Side-chain edits to a minibinder against Arabidopsis PAP11

The target was probable plastid-lipid-associated protein 11, chloroplastic (PAP11), from Arabidopsis thaliana.

Target sequence: CSIFANPAQRAKRKLLELISEEDRGLRTQKDPKKRDEIVNAIESMTVIGRSSITTDDSLSATWRLLWTTEKEQLFIIEKAGLFGTTAGDVLQVIDVNKRILNNVITFPPDGVFFVRSDIDIASPQRVNFRFNSAVLRGKNWELPLPPFGKGWFENVYMDGEIRVAKDIRGDYLIVDRAPYNWTESFV

Starting binder sequence: SPETYLEQAKELLREAKELARQAVEEDRAGNYQEALLLYFQAIWKLFRALFELELALEQETDPSRREQLERLIKELEDKIREYLERLRQLEEKLS

The predicted pose of the binder on its target:
Amino acid sequence: CSIFANPAQRAKRKLLELISEEDRGLRTQKDPKKRDEIVNAIESMTVIGRSSITTDDSLSATWRLLWTTEKEQLFIIEKAGLFGTTAGDVLQVIDVNKRILNNVITFPPDGVFFVRSDIDIASPQRVNFRFNSAVLRGKNWELPLPPFGKGWFENVYMDGEIRVAKDIRGDYLIVDRAPYNWTESFV
Amino acid sequence: SPETYLEQAKELLREAKELARQAVEEDRAGNYQEALLLYFQAIWKLFRALFELELALEQETDPSRREQLERLIKELEDKIREYLERLRQLEEKLS
């Protein structure tokens, strides 16, 4: 066994423990002390990930939401019950070579809300994006929604399992690599 | 500010009501697919308005104004449920 405990592995484990009971961030919204603990753990990951390239081909994946502070996403997840459903996996689907990002919220068995974006690599850790279109889809219907917005995010830490990001609005995102690939399908 | 979010919510509500009015007109004309799409757009506007009200409530500290916002939030949730029922009825016509 290794004679040196890996400080990165300890920091990662602590972060994952801190977020594990936070309901992807819904509980954190009501607990500023817990939010501060998680943000401090993210800063530790930022230090560990400094100088790494997090925008290479290994960024291309289906990423699954573990935790976020982004209020719009959390609102959609929280209010799914108004529509008679629950939010399933929440995803970022990235293909660096094709320069695409799809943000996805699933509503099993048949519902999905997704936003298509173009991306470009701005630096070793920063990705610019611009929203192209949005779609809300159910079993037998599909509704295009007006796209809005542009911005950037920085992947401050990334490994074979997780990615930790900060964005232009000061929000945080922690995701893991899904064991499946998500693709659009049109009915 | 709470006032800014409240104004944005009111505008979204006005837009949603106009879309719902148009949906009723399309329904009466037998254009059920068009009516359905207009109702979805109206519901989306209501949902965005609800988000703005929640942001307003988050920032509001006056107990009386907080109670007012909570009532508006509940009224808006009820309106969303109402429009969802209208949507369900339209889906039956398309089946």

None of these binders was made or assayed, so every structure and outcome described is a computed prediction.

(1) The first design carried Arg81→Trp + Leu87→Ala, both in binder helix 3. Arg81 had rested against target Leu82, while Leu87 had no lasting contact with the target. The result was a slight predicted loss, and the starting design was retained. Trp81 still met only Leu82, so the larger ring apparently added little. Elsewhere, binder Leu36 and Leu37 reached target Trp141, binder Gln41 replaced Phe40 against target Leu143, and binder Ile80 left target Phe83.

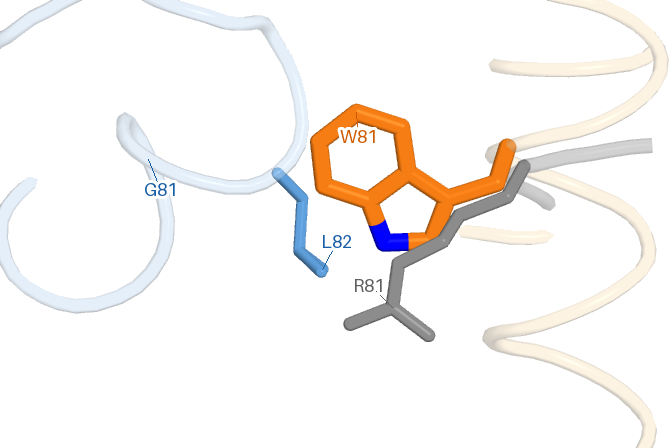
Arg81→Trp beside target Gly81 and Leu82, with the old side chain in gray, the new one in orange and target residues in blue. These views use one predicted model apiece and draw its polar contacts as dashes; the description keeps to bonds found in a majority of the models.

(2) Arg48→Met + Leu87→Ala changed one residue in helix 2 and one in helix 3, neither in steady contact with the target. A predicted gain made this the best design so far. Neither new side chain engaged the target, but binder Leu36 and Leu37 again met target Trp141, and binder Gln41 again took over target Leu143. Because both designs with this shift shared Ala87, the smaller residue may have let the helices settle differently, although it was never tried alone.

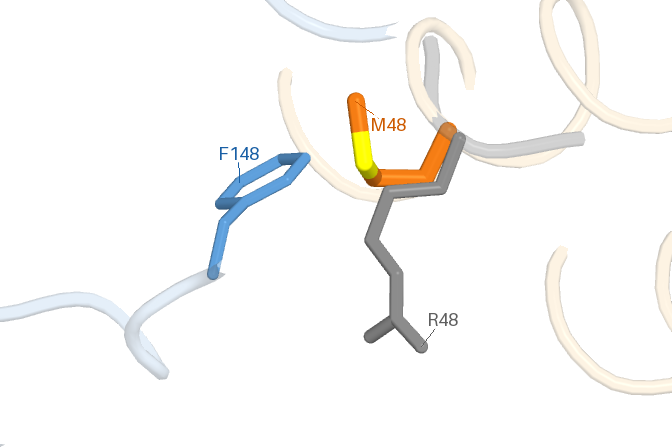
Arg48→Met, shown with target Phe148.

(3) Leu37→Tyr + Met48→Arg, both in helix 2, replaced a leucine lying against target Trp141 and a methionine with no regular partner. The pair brought a slight predicted loss and was dropped. Tyr37 lay against target Leu143 and Pro144 instead. Binder Leu36 and Gln41 lost their contacts, and binder Arg88 lost a hydrogen bond to the backbone of target Phe83. Thinner packing around Trp141 may have outweighed what the tyrosine added.

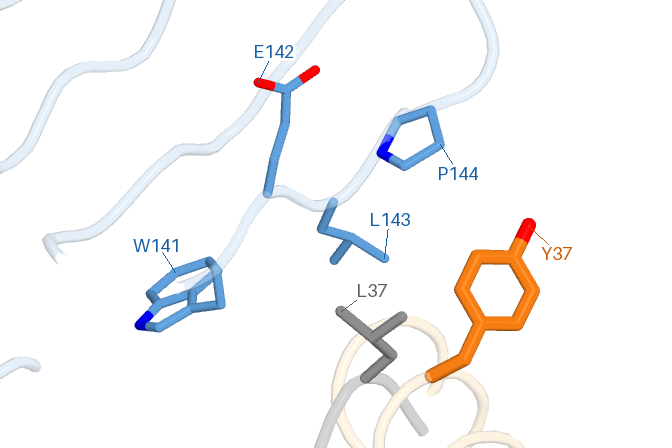
Leu37→Tyr with target Trp141, Glu142, Leu143 and Pro144.

(4) In Met48→Arg + Arg81→Tyr, the unengaged methionine was exchanged along with the arginine that touched target Leu82. A slight predicted loss left the best design so far in place. Tyr81 kept the Leu82 contact and added none. As in design 1, a ring at position 81 seemed to offer no advantage, though the contacts did not explain the decline.

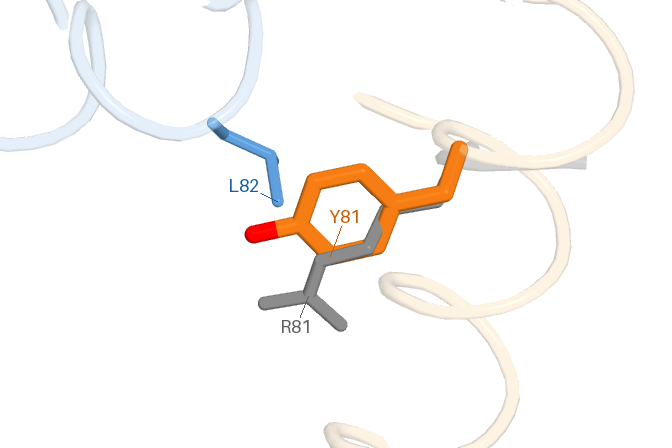
Arg81→Tyr next to target Leu82.

(5) Met48→Arg + Leu55→Trp combined the same edit at position 48 with one farther along helix 2, where Leu55 only grazed target Lys71. The predicted loss was large, and neither edit was kept. Trp55 pressed against Lys71, the salt bridge from binder Glu58 to that lysine disappeared, and binder Glu54 came near the like-charged target Glu78. The bulky indole probably disturbed charge pairing in this polar patch.

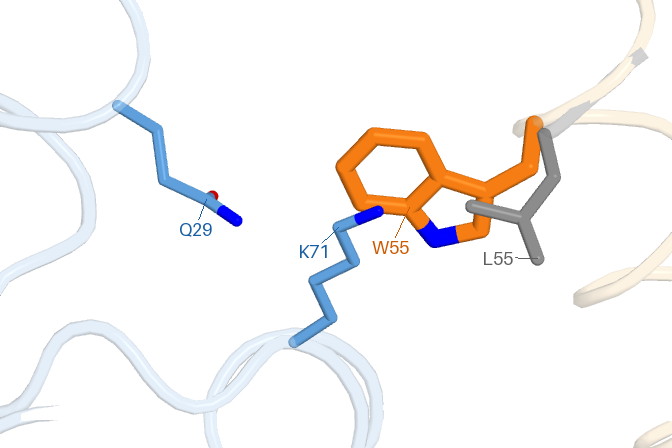
Leu55→Trp with target Gln29 and Lys71.

(6) Met48→Tyr was made alone, at a position still without a steady target contact. Predicted binding was essentially unchanged, so methionine stayed. Tyr48 both packed against target Glu72 and hydrogen-bonded to it. The cost of removing water from these polar groups may have cancelled the benefit.

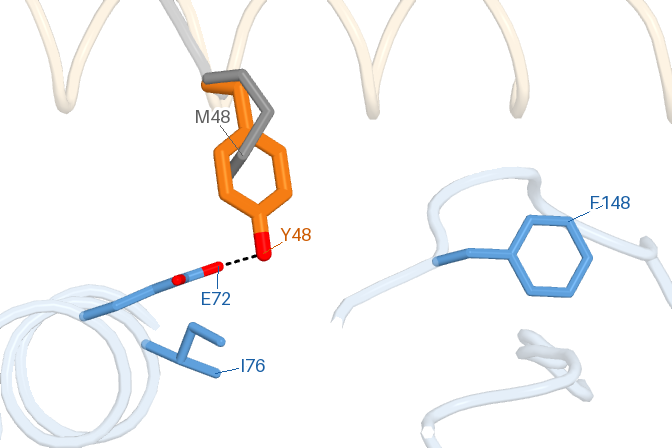
Met48→Tyr with target Glu72, Ile76 and Phe148.

(7) Leu36→Met + Met48→Arg altered a helix 2 leucine that touched target Trp141, together with the unengaged methionine. There was no appreciable predicted gain or loss, and the edits were not carried forward. Met36 met Trp141 as leucine had, suggesting that either hydrophobic chain could serve. Unless the two edits offset each other, arginine at position 48 also cost little.

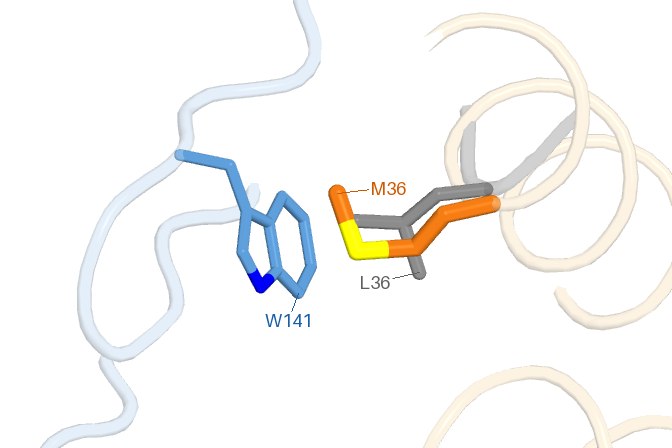
Leu36→Met against target Trp141.

(8) Gln33→Tyr + Leu84→Met involved two aromatic residues of the target: Trp141, which Gln33 of binder helix 2 scarcely reached, and Phe83, on which Leu84 of binder helix 3 rested. The design gave a predicted gain and became the best so far. Tyr33 packed against Trp141 and Met84 held Phe83, although binder Ile80 lost its contact with that ring. Fuller enclosure of Trp141 was a plausible cause, but the flexible methionine may also have contributed.

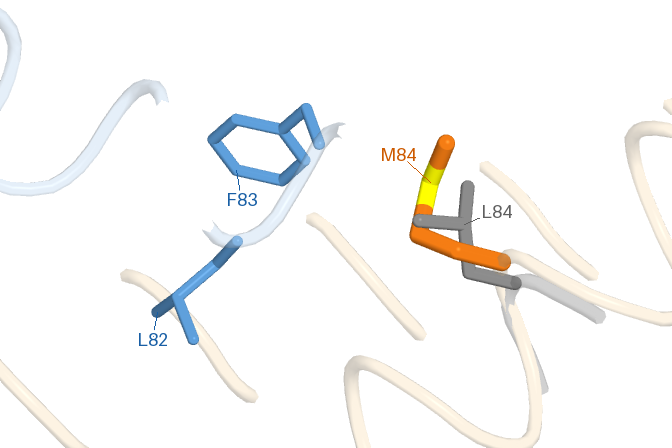
Leu84→Met beside target Leu82 and Phe83.

(9) Tyr33→Gln + Met48→Arg + Met84→Phe replaced the tyrosine on target Trp141, the unengaged Met48 and the methionine on target Phe83. A predicted loss followed, and the design was set aside. Gln33 only brushed Trp141, and binder Glu91 lost its backbone hydrogen bond with target Asn140. Binder Phe84 and Ile80 both touched Phe83, which apparently did not compensate.

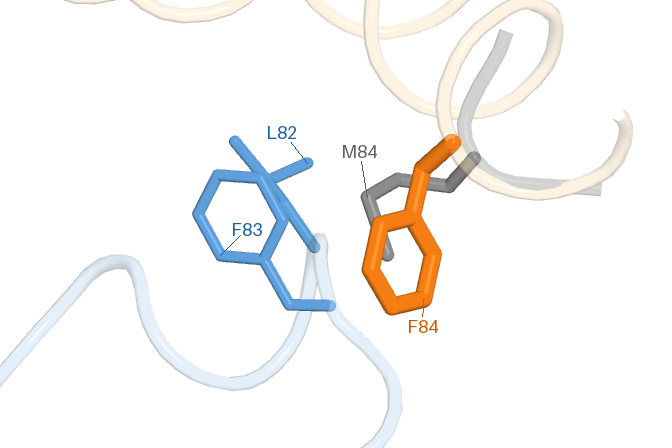
Met84→Phe beside target Leu82 and Phe83.

(10) Tyr33→Arg + Met48→Arg + Met84→Leu changed the same three positions, including the partners of target Trp141 and Phe83. This too was a predicted loss and was not retained. Leu84 kept the Phe83 contact, while Arg33 hydrogen-bonded to the backbone of target Asn140 instead of packing on Trp141. That polar bond may have been a poor substitute for contact between rings.

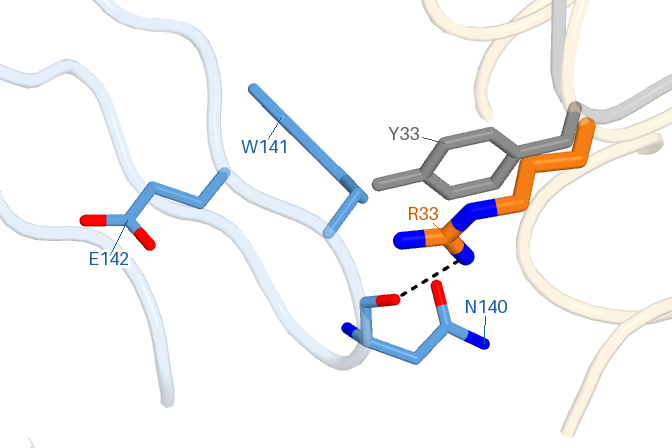
Tyr33→Arg with target Asn140, Trp141 and Glu142.

(11) With Tyr33→Leu + Met48→Arg + Met84→Leu, both the tyrosine on target Trp141 and the methionine on target Phe83 became leucine. Against the best design so far, which stayed in place, the outcome was a predicted loss. Leu33 found no stable partner and binder Glu91 lost its bond with target Asn140, although binder Leu84 and Ile80 met Phe83. Hydrophobicity alone seemed insufficient at position 33, but designs 9 to 11 all removed both methionines too, so the tyrosine's share remained uncertain.

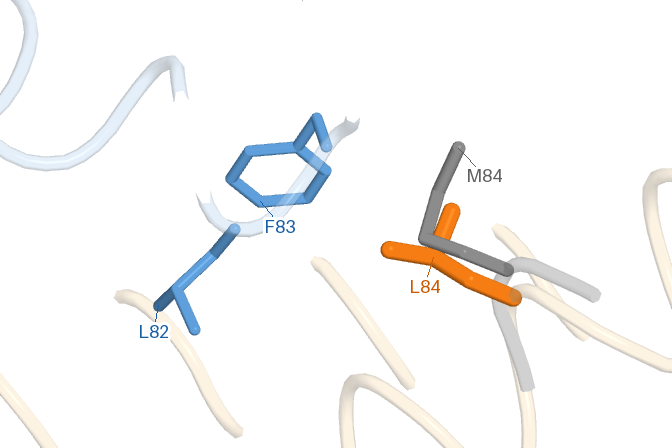
Met84→Leu beside target Leu82 and Phe83.

(12) Trp44→Tyr + Leu55→Glu edited helix 2, where Trp44 lay on target Phe113 and Leu145 and Leu55 grazed target Lys71. Predicted binding stayed about level, and the pair was not adopted. Glu55 formed a salt bridge with Lys71, while Tyr44 kept only Leu145. Binder Phe40, Ile80 and Ser95 picked up target Leu136, Phe83 and Lys139, respectively, and binder Glu91 lost its bond with target Asn140. A useful charge pair may have balanced the smaller ring's reduced reach.

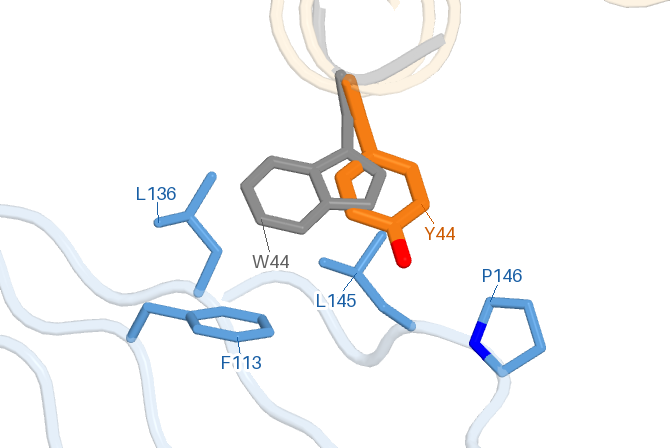
Trp44→Tyr with target Phe113, Leu136, Leu145 and Pro146.

(13) Met48→Trp + Leu55→Glu replaced the unengaged methionine and the leucine at the edge of target Lys71. With a slight predicted gain, this became the best design so far. Trp48 packed against target Glu72 and Ile76, and Glu55 paired with Lys71. Either could have helped, while the approach of binder Glu54 to the negatively charged target Glu78 may have limited the benefit.

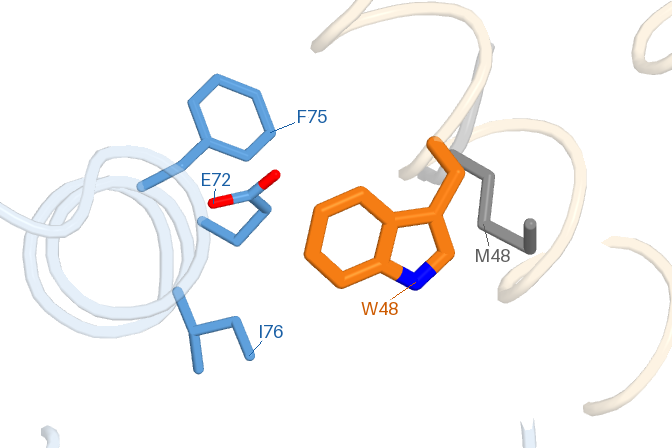
Met48→Trp with target Glu72, Phe75 and Ile76.

(14) Phe51→Trp + Glu54→Ile + Ile80→Ala spanned both helices. In helix 2, Phe51 had touched target Lys71, Glu72 and Phe75, and Glu54 had bridged to target Lys79 while lying near target Glu78. In helix 3, Ile80 had rested on target Leu82. The combination produced a predicted loss and was discarded. Trp51 kept the same partners and Ile54 met Phe75, but Ala80 no longer reached the target. The salt bridges from binder positions 54 and 55 vanished, as did binder Glu91's bond with target Asn140. These losses probably outweighed the relief of repulsion and the new packing of binder Trp48 on target Phe75 and binder Leu50 on target Lys79.

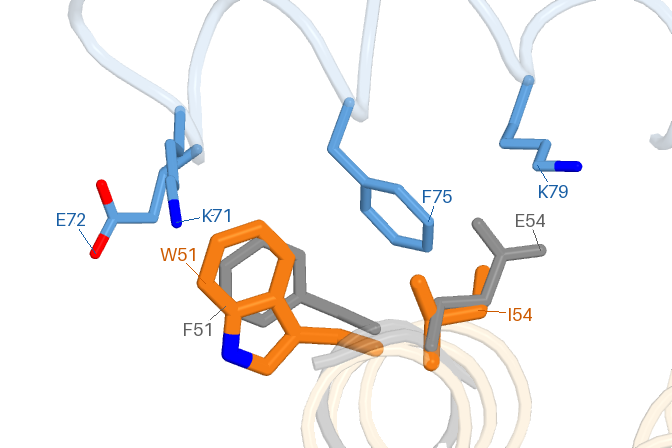
Phe51→Trp + Glu54→Ile with target Lys71, Glu72, Phe75 and Lys79.

Design 13 was the best overall, a large predicted gain over the start with a confidently modelled interface. It carried Gln33→Tyr + Arg48→Trp + Leu55→Glu + Leu84→Met + Leu87→Ala.

Final binder sequence: SPETYLEQAKELLREAKELARQAVEEDRAGNYYEALLLYFQAIWKLFWALFELEEALEQETDPSRREQLERLIKELEDKIREYMERARQLEEKLS

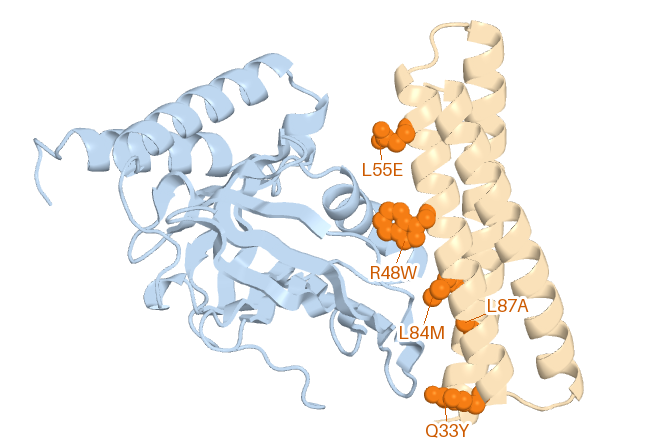
The final complex, with the target in pale blue, the binder in pale orange and side chains that differ from the start as orange spheres.

The predictions favored a binder that covered two largely hydrophobic regions of PAP11. At the first, binder Tyr33, Leu36, Leu37 and Phe40 surrounded the target's loop residue Trp141, with binder Glu91 adding hydrogen bonds, while binder Gln41 and the large ring of Trp44 lay on the neighboring strands. At the second, binder Ile43, Phe47, Trp48, Leu50, Phe51, Ile80 and Met84 covered the helical surface bearing target Phe75, Ile76, Leu82 and Phe83. Acidic residues suited the target's lysines, with binder Glu55 and Glu58 facing Lys71 and binder Glu54 and Glu77 facing Lys79. A small residue at binder position 87 accompanied broader packing on Trp141, although every gain came from paired edits and none could be assigned to one residue.

The predictions disfavored designs that thinned the packing around target Trp141, gave up salt bridges to the lysines or, most sharply, placed tryptophan at binder position 55. Aromatic rings at binder positions 37 and 81 brought no evident benefit.